A methionine, set in a loop between a glutamate and an aspartate, marks the binding site on the target, a bacterial lipocalin-like domain-containing protein. A 76-residue minibinder meets this site with its first and third helices. All structures and binding outcomes described here are computed rather than measured.

The target sequence is: MSAPMGCKLVGRWRIVEADIWDRAYLDLCGPATIVISADGRSEISFGAMQATLDIEYGPTSIAFTWIGSDEMDEVSGEGSAELLENGTIEIEFEYDNGDEAVLKATRDGFSTAC

The starting binder sequence is: SYYMDEFLRQSQFFKKIINYFEEHGDYESKSDLEKVFNGFVADFNIAYGAGDAKGLDEVFETHKQLLKKFIAKIRQ

The predicted pose of the binder on its target:
Amino acid sequence: MSAPMGCKLVGRWRIVEADIWDRAYLDLCGPATIVISADGRSEISFGAMQATLDIEYGPTSIAFTWIGSDEMDEVSGEGSAELLENGTIEIEFEYDNGDEAVLKATRDGFSTAC
Amino acid sequence: SYYMDEFLRQSQFFKKIINYFEEHGDYESKSDLEKVFNGFVADFNIAYGAGDAKGLDEVFETHKQLLKKFIAKIRQ
Repeated sequence: MSAPMGCKLVGRWRIVEADIWDRAYLDLCGPATIVISADGRSEISFGAMQATLDIEYGPTSIAFTWIGSDEMDEVSGEGSAELLENGTIEIEFEYDNGDEAVLKATRDGFSTAC
Repeated sequence: SYYMDEFLRQSQFFKKIINYFEEHGDYESKSDLEKVFNGFVADFNIAYGAGDAKGLDEVFETHKQLLKKFIAKIRQ
């Protein structure tokens, strides 16, 4: 697997919208986020769910599998994300049990101030 | 130990949901959930002190299901 060189989705993203959940739920345990990283430490959290991602990188898209917890139950699945022309990403998030969600996220700025 | 680690993990989850209700001004749900959390701690301490592994499993499952009811209120 090649390094994620040239993948425009690498970065931290704020999940702001979902087709089946409202904003209050998305941010239940803190700001809903997806972090797409080059170093294999990619993760997503929203609502009562959190997971680590195993990503295959393309230049303007990713495909991934994930393992995590949702309401303290172990869950897993797969998904994908695509960079849109307006600079946002659209995420298809699929649970192994068949549940699906479409999420939208905006880039959360990287800060070099610690 | 396994049971202490699980207790700490579930306790952190309780606290996140309690904080959610406080931050959103739902003080009734916050108070109700704090009572559930206090019961969780008490029930854990009794079962853990007695070495009651079956009781511990029941404590964790019972209180997880109670917590999920509060999360369902948020999803409405």

Each variant is made from the working design, the best binder so far, and compared with it. Mutated positions always belong to the binder.

The first variant changes R to K at position 9 and K to T at position 68. R9 grazes target M72, while K68 rests against target E71 and forms a salt bridge with D73. In the prediction, this variant looks like a worse binder than the starting design. It has no reliable binding pose, perhaps because threonine lacks the reach and charge to pair with the aspartate.

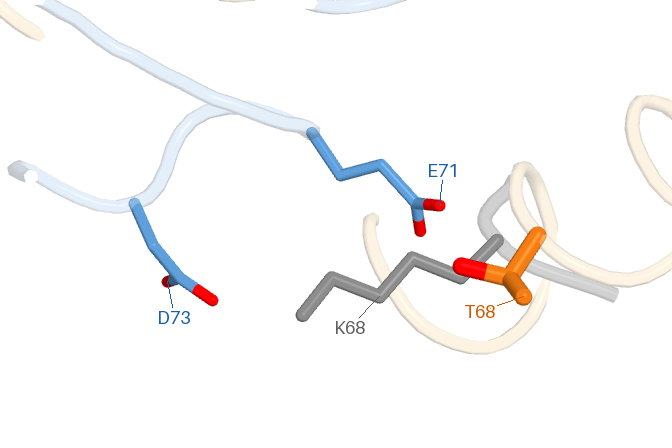
K to T at position 68 is shown with the old side chain gray, the new one orange, and target E71 and D73 blue. Each close-up shows one of several predicted models, with close polar atoms joined by dashes; the description keeps to bonds found in a majority of the models.

Y to A at position 20 and I to W at position 71 replace residues touching target L28 and E71, respectively. The predicted effect is unfavorable for binding, and the binder's placement is uncertain. Alanine may remove useful packing, or tryptophan may crowd the interface.

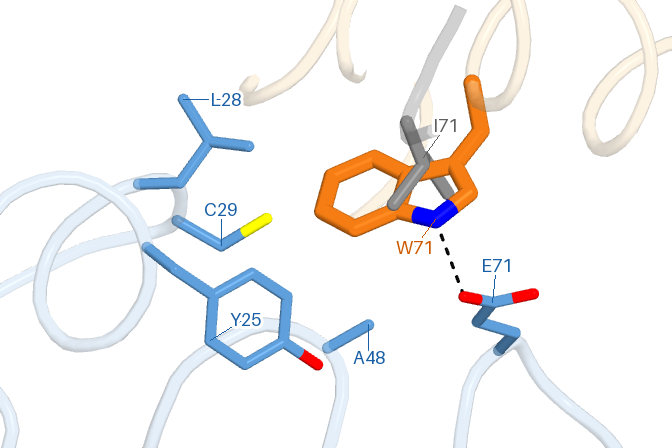
I to W at position 71 is shown with target Y25, L28, C29, A48 and E71.

F to N at position 13 comes with K to R at position 64. F13 lies against target A48, E71 and M72, and K64 touches target M72 and pairs with D73. Introduced together, the mutations compromise the predicted affinity. No dependable pose emerges, but a small, polar asparagine is plausibly a poor substitute for a ring that spans this patch.

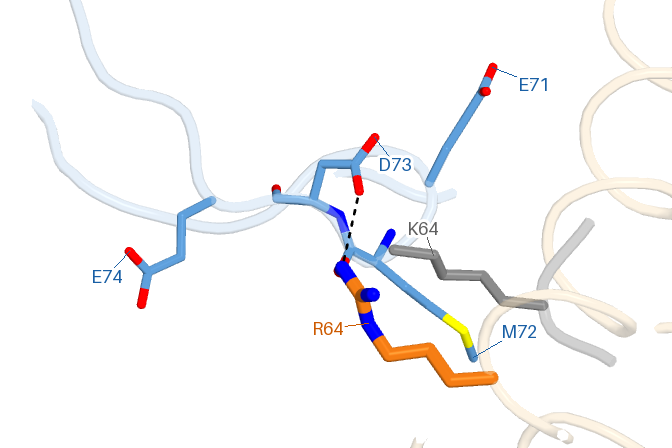
K to R at position 64 appears beside target E71, M72, D73 and E74.

Q to V at position 10 alters a neighbor of target M72, and K to Y at position 68 alters a salt-bridge partner of target D73. The pair is computed to be affinity-reducing. Its contacts cannot be assigned, though the loss of positive charge at position 68 is again a possible cause.

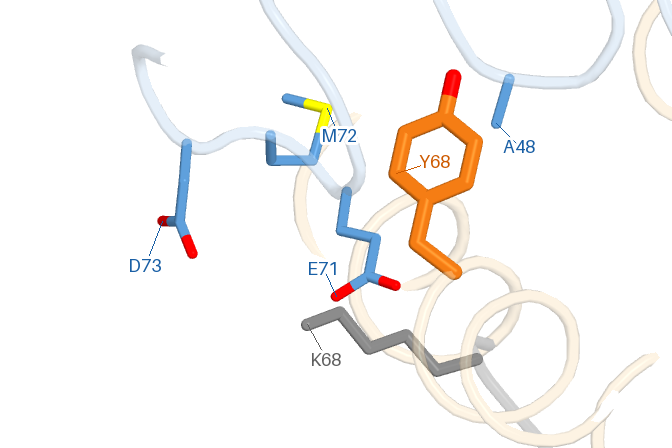
K to Y at position 68 is drawn with target A48, E71, M72 and D73.

I to Y at position 71 accompanies R to E at position 75. I71 contacts target E71, and R75 forms a salt bridge with that glutamate while leaning on target Y25. Binding is expected to weaken, so the starting design stays in place. The pose is unresolved, but the new glutamate would probably repel the target's.

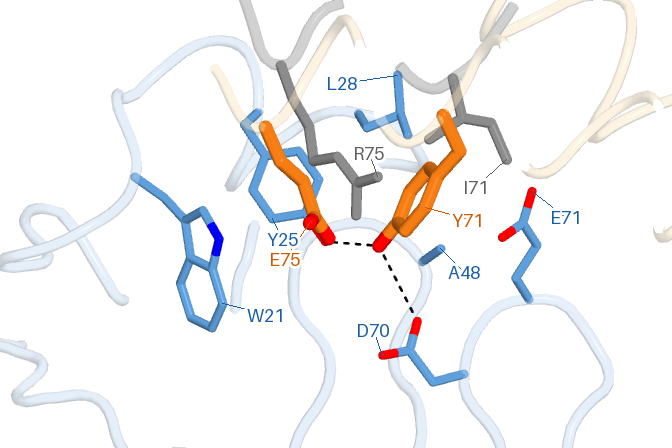
I to Y at position 71 and R to E at position 75 appear with target residues including W21, Y25 and E71.

The next variant changes K to D at position 16, beside target C29, and R to K at position 75, beside target Y25 and E71. It looks like a far better binder in the prediction and becomes the working design. D16 still touches the cysteine, and K75 keeps both the tyrosine contact and the salt bridge. These unchanged contacts do not explain the gain, and neither mutation can be credited alone.

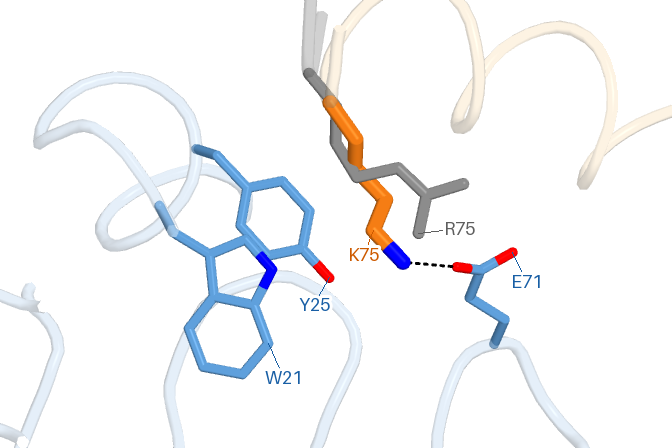
R to K at position 75 is shown with target W21, Y25 and E71.

F to Y at position 13 is paired with Y to H at position 20. In the working design, F13 meets target C29, A48 and M72, and Y20 meets target A24 and L28. The computed effect is favorable for binding, and both mutations are carried forward. Both new rings keep those contacts, Y13 adds hydrogen bonds to target Q50 and the A48 backbone, and binder L67 now reaches target M72. The tyrosine hydroxyl plausibly helps anchor the ring, although H20 may also contribute.

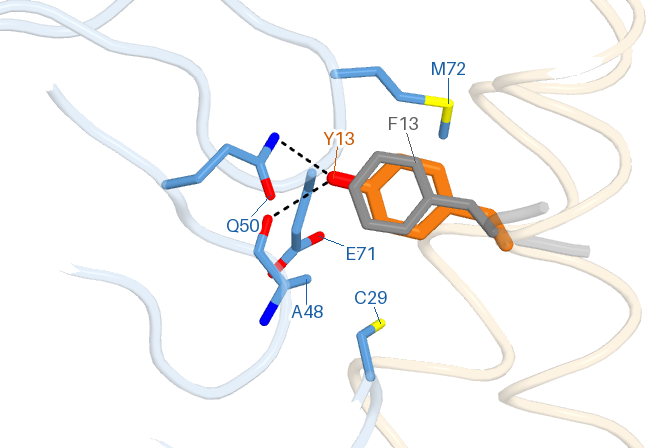
F to Y at position 13 is drawn among target C29, A48, Q50, E71 and M72.

D to E at position 16 lengthens the side chain against target C29, while K to S at position 64 shortens the one that touches target M72 and pairs with D73. Together they severely compromise the predicted affinity. The cysteine and methionine contacts persist, but the salt bridge disappears, which is the likeliest explanation.

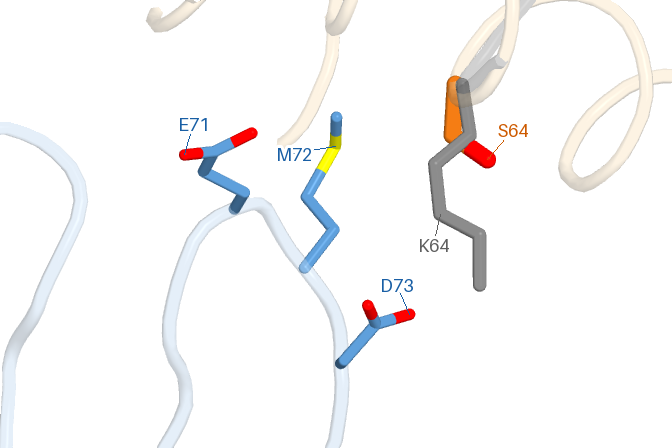
K to S at position 64 is shown with target E71, M72 and D73.

K to N at position 68 and K to L at position 75 replace lysines paired with target D73 and E71, respectively. The prediction classes this variant as strongly affinity-reducing. It yields no trustworthy pose, possibly because neither neutral side chain can form a salt bridge.

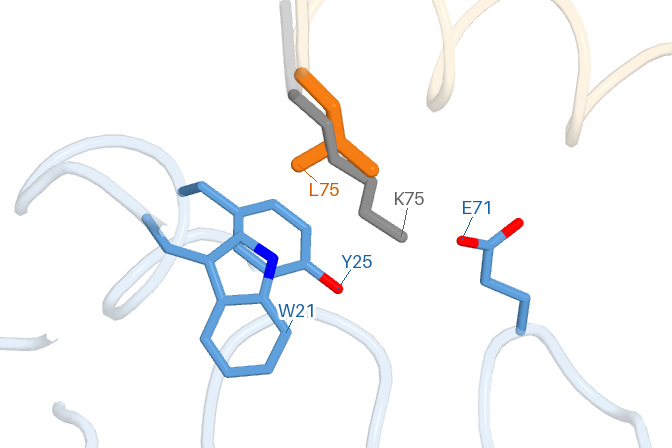
K to L at position 75, overlaid on the earlier design's pose, appears with target W21, Y25 and E71.

Q to I at position 10 is combined with K to Y at position 75. Q10 contacts target M72, and K75 engages target Y25 and E71. The expected result is much weaker binding. The binder cannot be placed with confidence. Tyrosine's lack of positive charge may be responsible, though the branched isoleucine could also fit poorly.

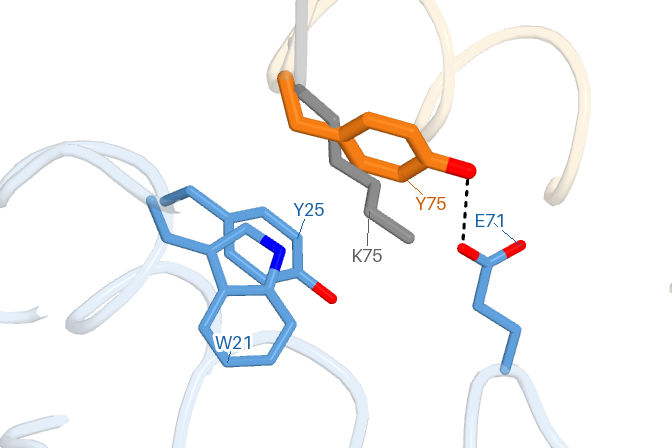
K to Y at position 75 is drawn beside target W21, Y25 and E71.

I to L at position 71 and K to D at position 75 both change residues that meet target E71. As modelled, the variant looks like a far worse binder than the working design, and its pose is uncertain. Leucine is a conservative substitution, so suspicion falls mainly on the aspartate, which would face another acid.

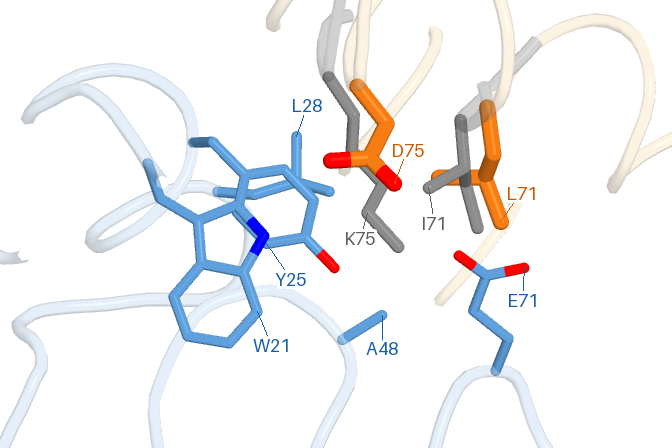
I to L at position 71 and K to D at position 75 appear with target W21, Y25, L28, A48 and E71.

D to L at position 16 and I to R at position 71 replace side chains resting on target C29 and E71, respectively. The predicted effect is strongly unfavorable, with no reliable pose to interpret. Arginine might pair with a glutamate in principle, but here it may be too large, or the loss of D16 may be costly.

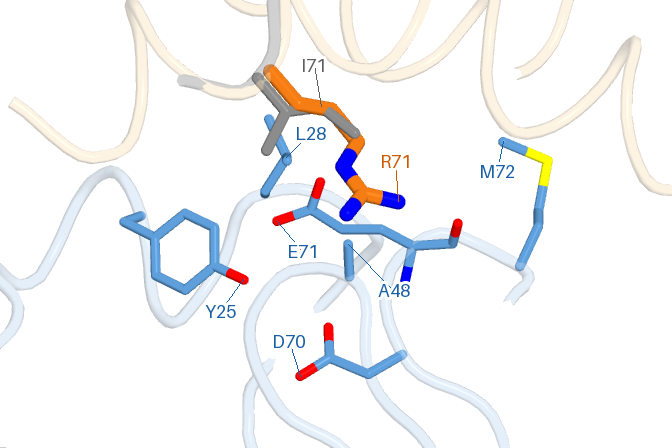
I to R at position 71, overlaid on the earlier design's pose, appears with target residues including L28, D70 and E71.

Q to F at position 10 and K to R at position 64 alter two neighbors of target M72, the second also paired with target D73. With these mutations, the modelled affinity falls. Both methionine contacts and the salt bridge survive, so the contacts leave the decline unexplained.

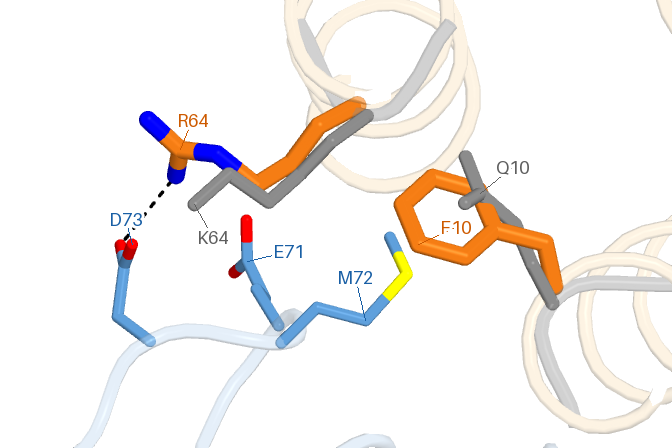
K to R at position 64 and Q to F at position 10 are shown with target E71, M72 and D73.

H to R at position 24, which touches target A24, comes with K to I at position 64, which engages target M72 and D73. This variant is computed to be strongly affinity-reducing. R24 makes no lasting contact, and I64 lies against target E71 and M72 without a salt bridge. Binder Y13 loses its contact with target A48 and its hydrogen bond to Q50, while target M72 loses binder L67 and gains binder R9. Losing the charge pair may let the interface shift.

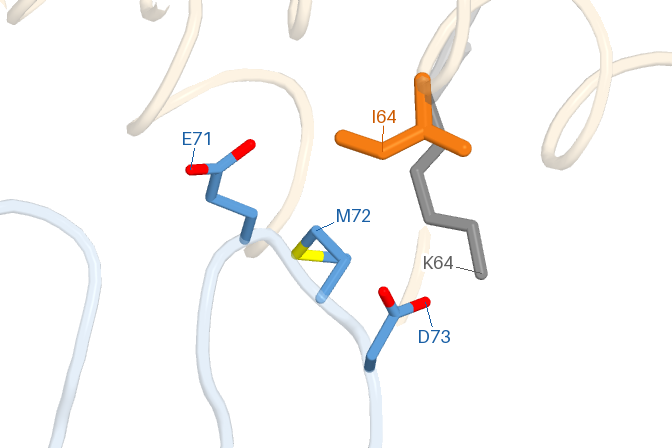
K to I at position 64 is drawn with target E71, M72 and D73.

R to I at position 9 is joined by I to V at position 17. In the working design, R9 only brushes target S69, and I17 sits against target L28. Binding is predicted to strengthen, and both mutations enter the working design. V17 keeps the leucine contact, while I9 has no persistent partner. Y13 loses its hydrogen bond to the target A48 backbone, and binder L67 leaves target M72, so the contacts offer no clear reason for the gain.

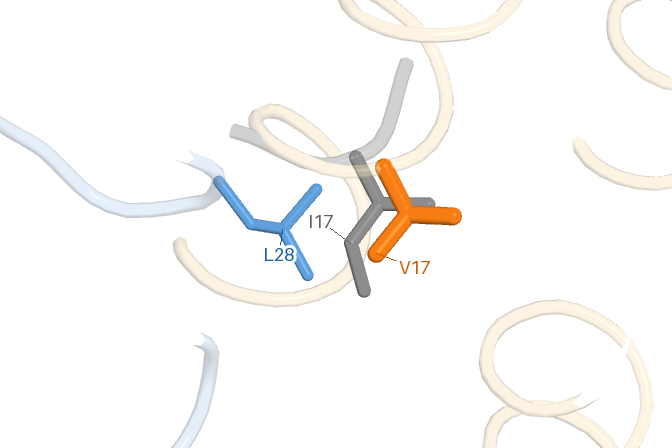
I to V at position 17 is shown against target L28.

H to F at position 20 changes a residue touching target L28, and F to L at position 21 changes one with no consistent target contact. The variant looks like a worse binder in the prediction and is set aside. F20 touches target A24 and L28, L21 stays off the target, and Y13 regains its backbone hydrogen bond. None of this accounts for the decline.

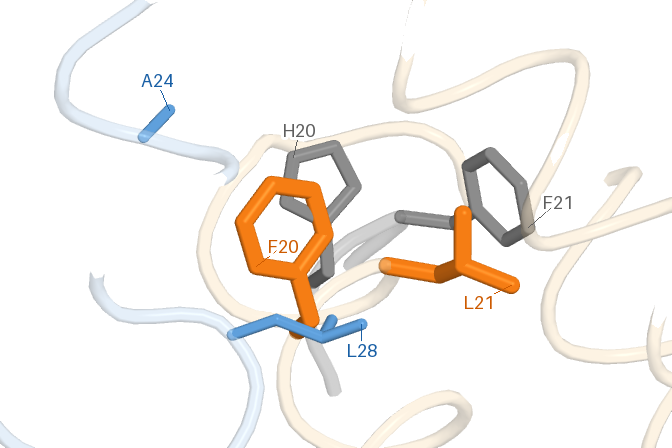
H to F at position 20 and F to L at position 21 appear with target A24 and L28.

The best design overall carries I9, Y13, D16, V17, H20 and K75. Its interface is modelled with confidence, and it is predicted to bind far better than the start.

Its sequence is: SYYMDEFLIQSQYFKDVINHFEEHGDYESKSDLEKVFNGFVADFNIAYGAGDAKGLDEVFETHKQLLKKFIAKIKQ

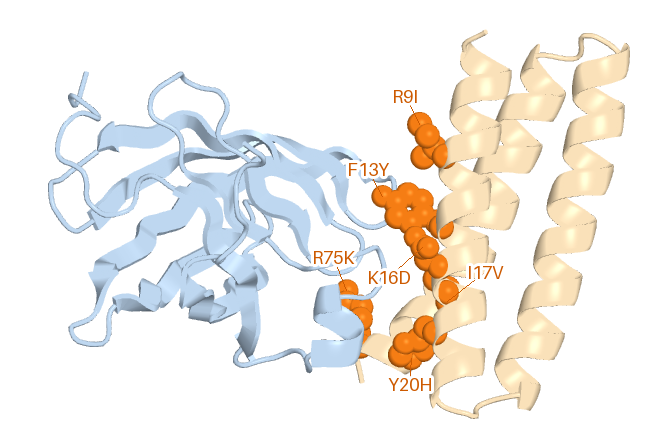
The final complex shows the target in pale blue and the binder in pale orange, with side chains that differ from the start as orange spheres.

Against this target, the predictions favor lysines on the binder's third helix: K64 and K68 pair with target D73, and K75 pairs with target E71 while lying against W21 and Y25. Binder I71 and I74 add packing on target E71 and Y25, respectively, and binder Q76 hydrogen-bonds to target D22. On the first helix, they favor a tyrosine at position 13, covering target C29, A48 and M72 and hydrogen-bonding to Q50. Around it sit a polar Q10 against target M72, a short acidic D16 against target C29, and a compact V17 and polar aromatic H20 against target L28.

The predictions disfavor variants with neutral residues at positions 64, 68 or 75, an acid at 75, arginine at 64, bulky replacements at 71 or hydrophobic ones at 10. Because every variant carries two mutations, these preferences are inferred from combinations and are not established for any single side chain.